Antibody Fv variants against a MoaF-like domain-containing protein

The starting design was an antibody Fv modelled against a MoaF-like domain-containing protein, lying across several target strands and an adjoining loop. All structures and binding effects described here came from computation, not measurement.

Target sequence: MTAPLPGFAGHTYLFQVDNGAAFRNAYSADGTRLRWEGLGESAGQWDDVALHVAEVGPQLYFVSWTESSGLTVSHVMDLAKLTVRAFWTYEGEGGRVGELHTGTLEQVV

Starting design: VH: QVELVQSGAEVKKPGESLKISCKGSGYTSTFYKIGWVRQAPGKGLEWMGEILIDHSIIEYSPSFQGQVTISADKSISTAYLQWSSLKASDTAMYYCARSSLEVYDEVYWGQGTLVTVSS VL: DIALTQPASVSGSPGQSITISCTGTSSDDKDFDYVSWYQQHPGKAPKLMIYEVSKRPSGVSNRFSGSKSGNTASLTISGLQAEDEADYYCSSGAFFRIIGVFGGGTKLTVL

Numbering ran sequentially along each chain, not by an antibody scheme. In the heavy chain, Phe31 of CDR-H1 rested on target Arg24 and Val108, while Lys33 paired with target Glu37. His55, Ile57 and Glu59 of CDR-H2 met target Leu14, Leu39 and Ala43, respectively, and CDR-H3 reached target Arg24 and Val109. The light chain gathered around target Trp46, with CDR-L1 extending to target Asp47 and Asp48, and CDR-L3 to target Arg35 and Glu37. This design was the initial baseline. Each variant was built on, and compared with, the best design so far.

Heavy-chain H55L replaced the CDR-H2 histidine that lay against target Leu14. Predicted binding was weaker. The variant could not be placed reliably, so the cause was unclear, but a nonpolar neighbour was apparently not enough to make leucine suitable.

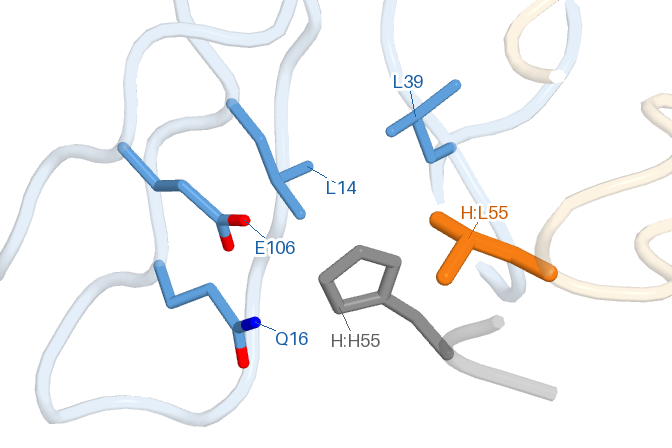
Heavy-chain H55L near target Leu14, Gln16, Leu39 and Glu106, with the old side chain gray, the new one orange and target residues blue. Each close-up shows one of several predicted models, with close polar atoms joined by dashes; the discussion ignores those that don't recur across predictions.

Heavy-chain Y104Q changed the CDR-H3 tyrosine that hydrogen-bonded to target Arg24. It came out behind in the prediction, with no dependable pose. Glutamine can also form hydrogen bonds, so the reach or rigid ring of tyrosine may have mattered.

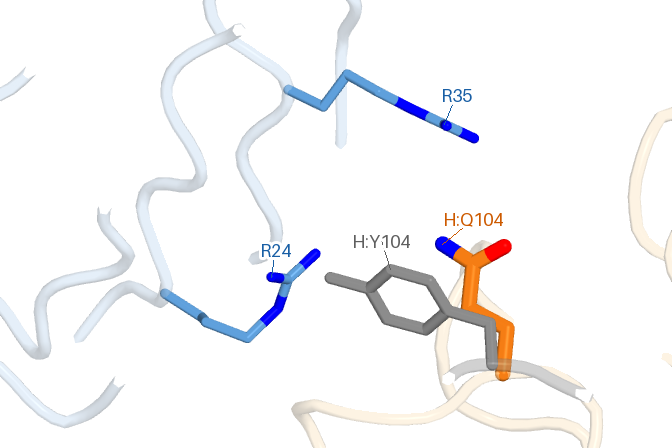
Heavy-chain Y104Q beside target Arg24 and Arg35.

Heavy-chain K33Y + light-chain D31Y replaced the lysine salt-bridged to target Glu37 and a CDR-L1 aspartate that grazed target Trp46. The pair was predicted to be harmful. Its placement was uncertain, and this variant could not separate the two effects.

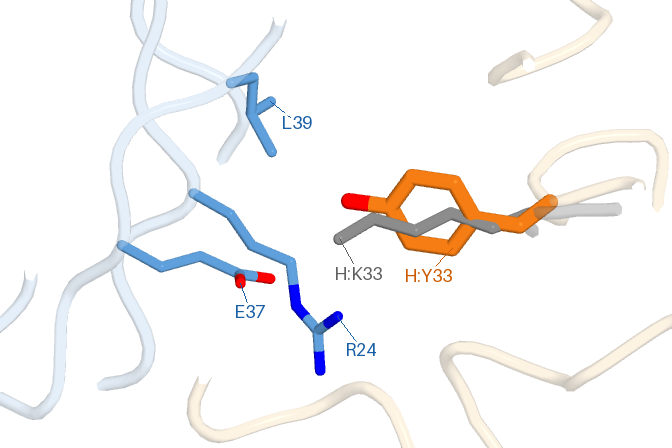
Heavy-chain K33Y with target Arg24, Glu37 and Leu39.

Heavy-chain K33Y alone exchanged the same partner of target Glu37, leaving the light chain untouched. Predicted binding was reduced. No reliable structure emerged, but neutral tyrosine could not have kept the salt bridge, a plausible cost in the starting pose.

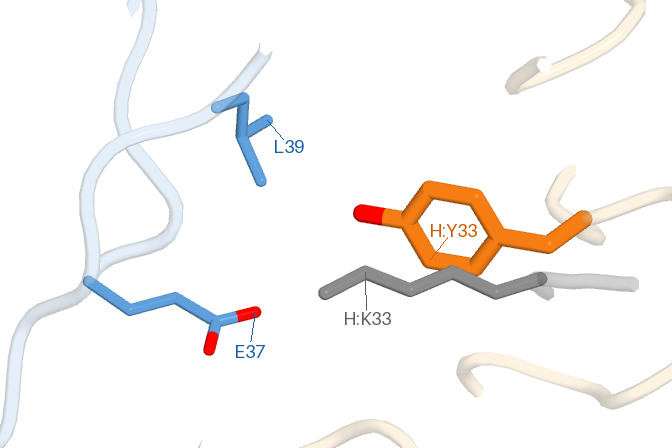
Heavy-chain K33Y next to target Glu37 and Leu39.

Light-chain F95G removed the CDR-L3 ring that leaned on target Arg35. Predicted binding was much stronger, and the variant became the baseline. Gly95 only brushed target Glu37, but the Fv shifted. Heavy-chain Phe31 gained target Glu106, heavy-chain Glu102 gained target Val108, and light-chain Ala94 reached target Gly44. In exchange, heavy-chain Phe31 left target Arg24, light-chain Tyr34 left target Trp46, and the heavy-chain Lys33 salt bridge broke. Less bulk, or the backbone freedom of glycine, probably let the whole interface settle better.

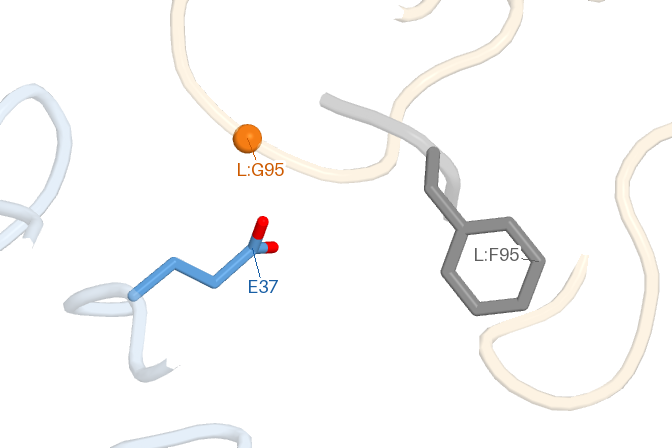
Light-chain F95G near target Glu37, with the old binder laid onto the new pose.

Heavy-chain H55R + light-chain F96N altered two contacts in this shifted pose. The histidine touched target Leu14 and now hydrogen-bonded to target Glu106, while the CDR-L3 phenylalanine lay on target Arg24 and made a backbone hydrogen bond to target Glu37. The variant came out far behind in the prediction. Without a trustworthy pose, there was no evidence that arginine paired with the nearby glutamate, and either substitution could have been responsible.

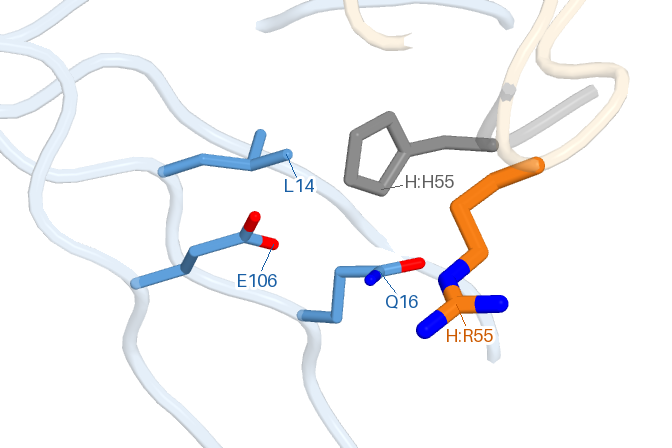
Heavy-chain H55R, laid onto the earlier pose, with target Leu14, Gln16 and Glu106.

Heavy-chain L101G changed a CDR-H3 leucine whose side chain met target Leu39 and whose backbone hydrogen-bonded to target Arg24. This was predicted to diminish binding sharply. The complex was poorly defined, but glycine probably gave up a hydrophobic contact and loosened the backbone that made the bond.

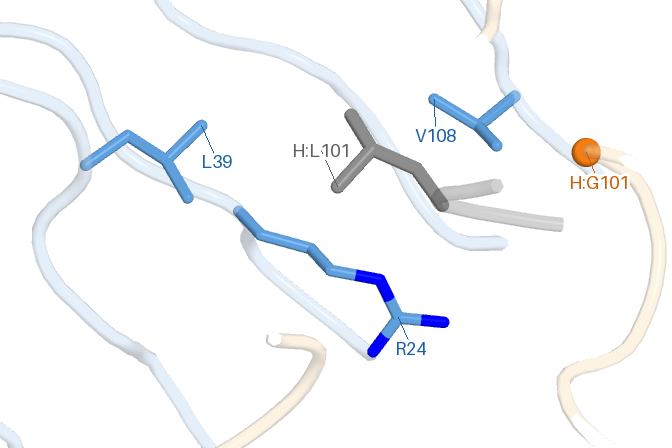
Heavy-chain L101G, laid onto the earlier pose, with target Arg24, Leu39 and Val108.

Light-chain D33R reversed the charge of a CDR-L1 aspartate salt-bridged to target Arg35. Predicted binding was much weaker. The pose moved, bringing light-chain Arg33 and Phe96 against target Trp46 and parting heavy-chain Phe31 from target Glu106. Light-chain Glu52 took over the pairing with target Arg35, which apparently did not compensate for swapping an attractive charge for a repulsive one.

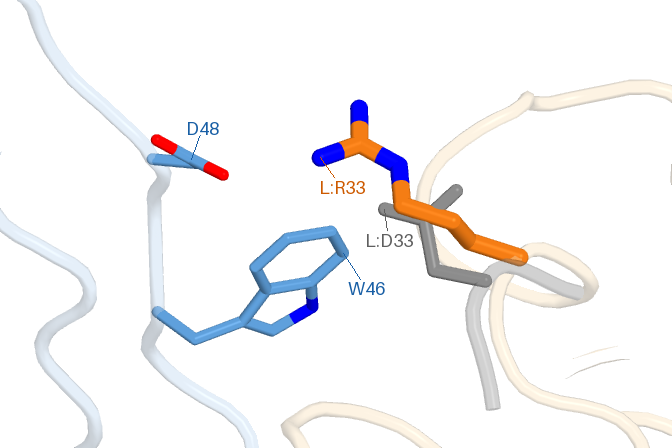
Light-chain D33R near target Trp46 and Asp48, with the old binder laid onto the new pose.

Heavy-chain F31Y added a hydroxyl to the CDR-H1 ring resting on target Glu106 and Val108. It was predicted to be very harmful. No settled arrangement was obtained; possibly the hydroxyl lacked room or a bonding partner against this strand.

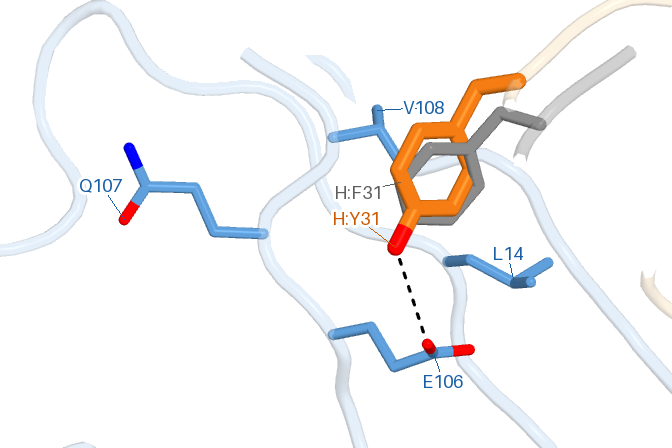
Heavy-chain F31Y with target Leu14, Glu106, Gln107 and Val108.

Heavy-chain L52F + E59I changed two CDR-H2 residues, a leucine just reaching target Leu14 and a glutamate lying against the target loop at Ala43. Predicted binding was greatly reduced. The geometry was too uncertain to show whether added bulk, lost charge or something else was responsible.

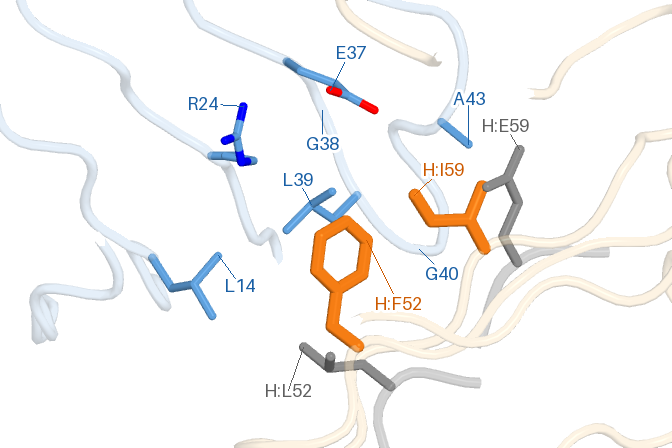
Heavy-chain L52F + E59I among target residues including Leu14, Glu37, Leu39 and Ala43.

Heavy-chain F31H put a smaller, polar ring in place of the phenylalanine on target Glu106 and Val108. The prediction put it far behind the baseline. Histidine kept both contacts and added a hydrogen bond to target Glu106, and light-chain Phe96 gained target Trp36. However, heavy-chain Asp54 came close to target Glu106. Repulsion between those acids and a less hydrophobic ring may have outweighed the new bond.

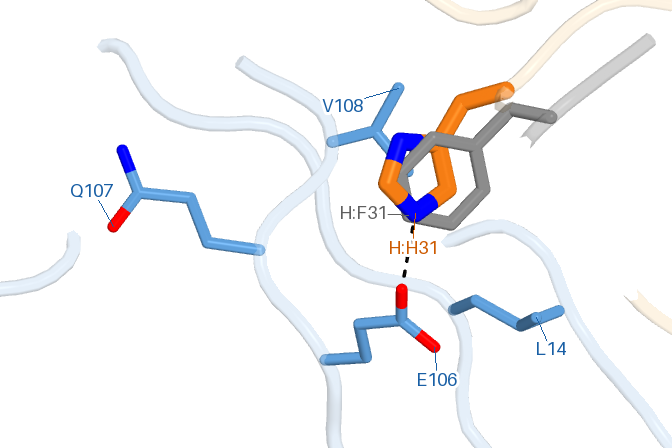
Heavy-chain F31H beside target Leu14, Glu106 and Val108.

Heavy-chain H55Y + light-chain F96T replaced the histidine contacting target Leu14 and Glu106 and the phenylalanine contacting target Arg24 and Glu37. Together they were predicted to diminish binding greatly, and no credible pose resulted. As in the earlier pair at these positions, the loss could not be assigned to either chain.

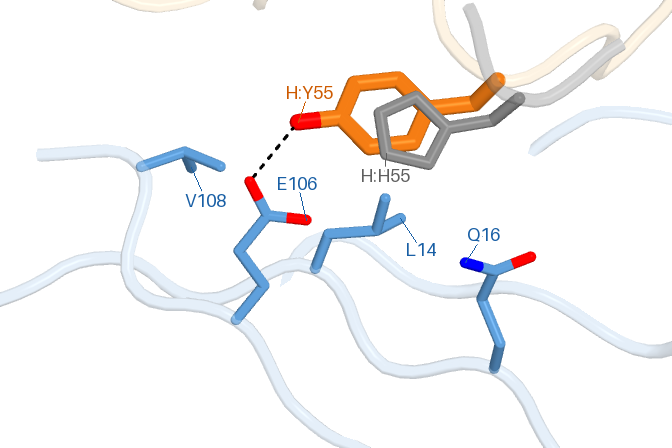
Heavy-chain H55Y with target Leu14, Gln16, Glu106 and Val108.

Heavy-chain F31I + light-chain G95I put isoleucine in place of both the ring on target Glu106 and Val108 and the glycine skimming target Glu37. Predicted binding was far weaker. Heavy-chain Ile31 kept both neighbours, and heavy-chain Leu52 closed on target Leu14. Light-chain Ile95 met target Gly44 and Trp46, while light-chain Ala94 lost target Gly44. Restored bulk in CDR-L3 may have undone the benefit of glycine, although the pair did not isolate this.

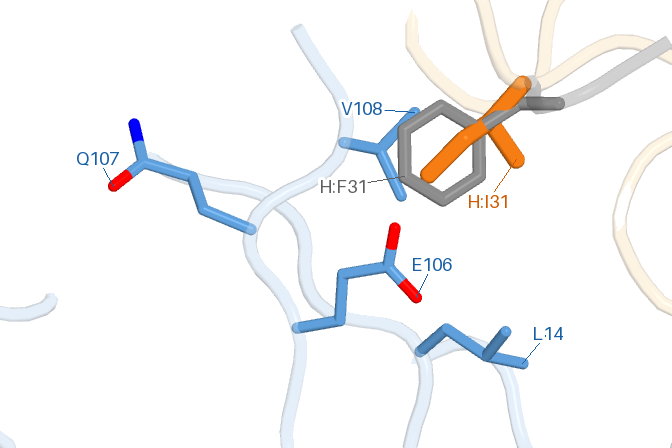
Heavy-chain F31I near target Leu14, Glu106 and Val108.

Heavy-chain T30K + light-chain Y34F changed a CDR-H1 threonine with no consistent target contact and a CDR-L1 tyrosine at the fringe of target Arg35. Predicted binding was improved, and both substitutions joined light-chain F95G in the baseline. The lysine formed a salt bridge with target Glu106, and the phenylalanine settled against target Trp46. Charge pairing at one site, aromatic packing at the other, or both could have supplied the gain.

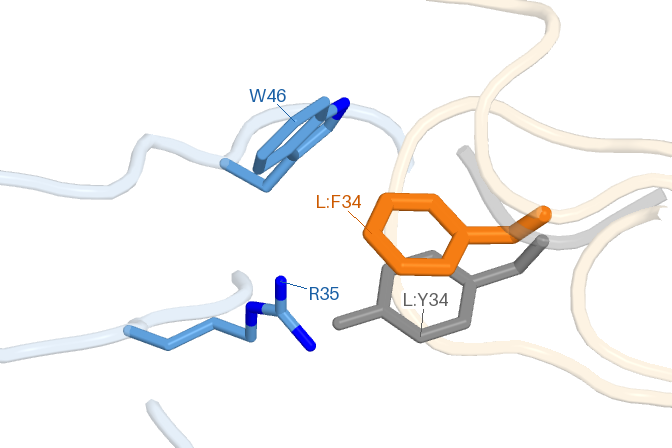
Light-chain Y34F with target Arg35 and Trp46, the old binder laid onto the new pose.

Heavy-chain F31I was then made alone on this baseline, where the ring still covered target Glu106 and Val108. It came out behind in the prediction. Isoleucine kept those contacts and added target Leu14. CDR-H3 also rearranged: heavy-chain Leu101 traded packing against target Arg24 for Val108, while heavy-chain Glu102 left target Val108 to bond with target Thr12 and Arg24. These contacts did not readily explain the loss. Taken with tyrosine and histidine, the result suggested a preference for a flat, wholly nonpolar ring.

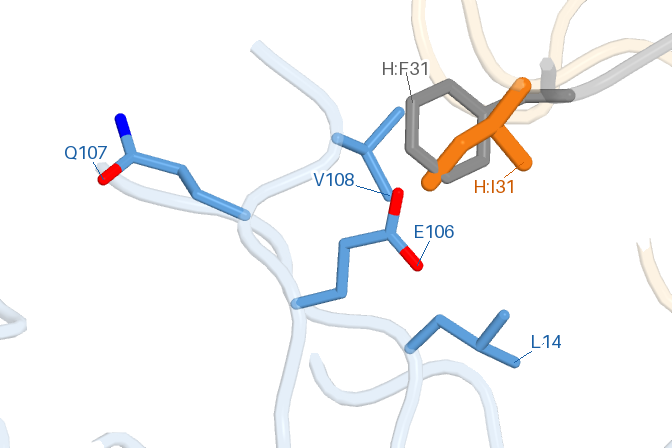
Heavy-chain F31I alongside target Leu14, Glu106, Gln107 and Val108.

Light-chain F96P replaced the CDR-L3 phenylalanine that now lay against target Arg35 and Glu37, with a backbone hydrogen bond to the latter. It was predicted to boost binding and was carried into the baseline. Proline lost that bond but fitted against target Glu37 and Trp46. Heavy-chain Glu102 gained a backbone hydrogen bond to target Arg24, while heavy-chain Tyr104 lost its bond to that arginine and gained packing against target Glu37. The compact, rigid ring may have held the loop in a favorable shape.

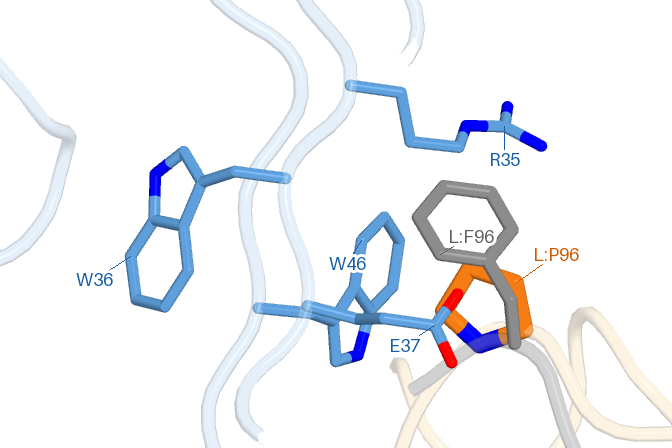
Light-chain F96P with target Arg35, Trp36, Glu37 and Trp46.

Light-chain P96S exchanged that proline, seated against target Glu37 and Trp46, for serine. Predicted binding was much reduced, and the placement became unreliable. Small size alone therefore seemed not to explain the advantage of proline; its rigidity or nonpolar surface probably counted.

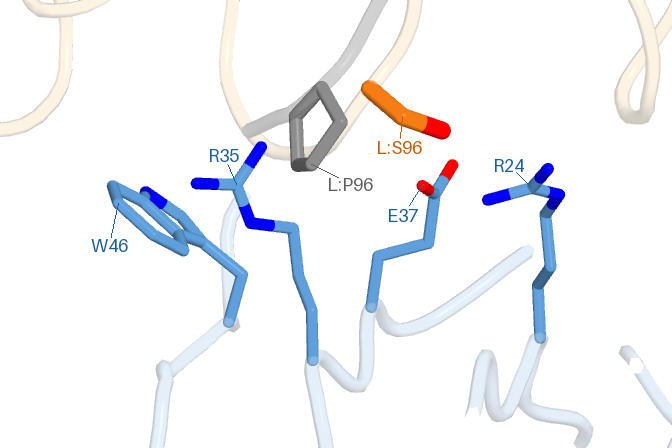
Light-chain P96S, laid onto the earlier pose, with target Arg24, Arg35, Glu37 and Trp46.

Heavy-chain Y104L changed the tyrosine that now pressed against target Arg24 and Glu37 and hydrogen-bonded to the glutamate. The substitution was predicted to be harmful. Leucine retained only target Arg24, and heavy-chain Glu102 lost its backbone bond to that residue. Since glutamine had also fallen short, the position seemed to favor a ring and a polar tip together.

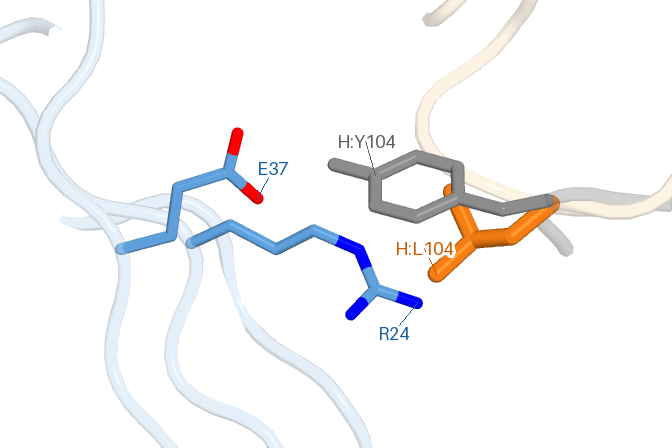
Heavy-chain Y104L beside target Arg24 and Glu37.

The best design overall carried heavy-chain T30K and light-chain Y34F + F95G + F96P. Its predicted binding was much stronger than that of the start, and its interface was modelled with confidence.

Final design: VH: QVELVQSGAEVKKPGESLKISCKGSGYTSKFYKIGWVRQAPGKGLEWMGEILIDHSIIEYSPSFQGQVTISADKSISTAYLQWSSLKASDTAMYYCARSSLEVYDEVYWGQGTLVTVSS VL: DIALTQPASVSGSPGQSITISCTGTSSDDKDFDFVSWYQQHPGKAPKLMIYEVSKRPSGVSNRFSGSKSGNTASLTISGLQAEDEADYYCSSGAGPRIIGVFGGGTKLTVL

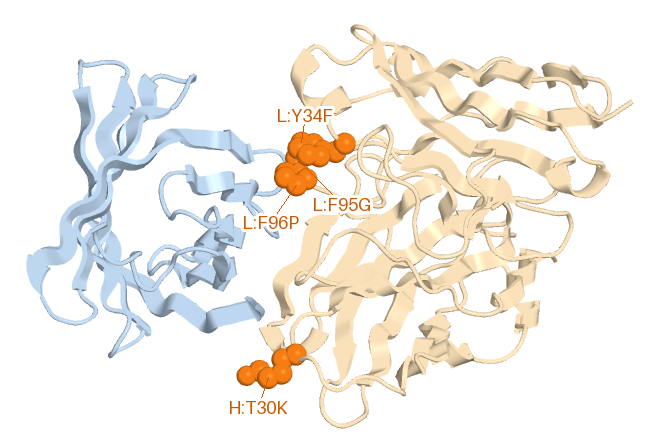
The whole final complex, with the target pale blue, the binder pale orange and side chains that differ from the start as orange spheres.

The predictions favored a heavy chain that covered the target strand bearing Glu106 and Val108 with the nonpolar ring of Phe31, while heavy-chain Lys30 and His55 offered that glutamate a positive charge and a hydrogen bond. Around target Arg24, Glu37 and Leu39, they favored a hydrophobic side chain at heavy-chain Leu101 and a hydroxyl-bearing ring at heavy-chain Tyr104, with the CDR-H3 backbone bonding to the arginine. In the light chain, they favored compact Gly95 and Pro96 near target Glu37 and Trp46, an acid over a base at position 33, and Phe34 against target Arg35 and Trp46, although that phenylalanine and heavy-chain Lys30 were tested only together.

The predictions disfavored polar rings or isoleucine at heavy-chain position 31, leucine at heavy-chain 55, and trimming heavy-chain 101 or 104. In the light chain, they disfavored arginine at 33, bulk at 95 and serine at 96. Added contacts did not reliably help, and the largest predicted gain came from removing a side chain, after which both chains sat differently on the target.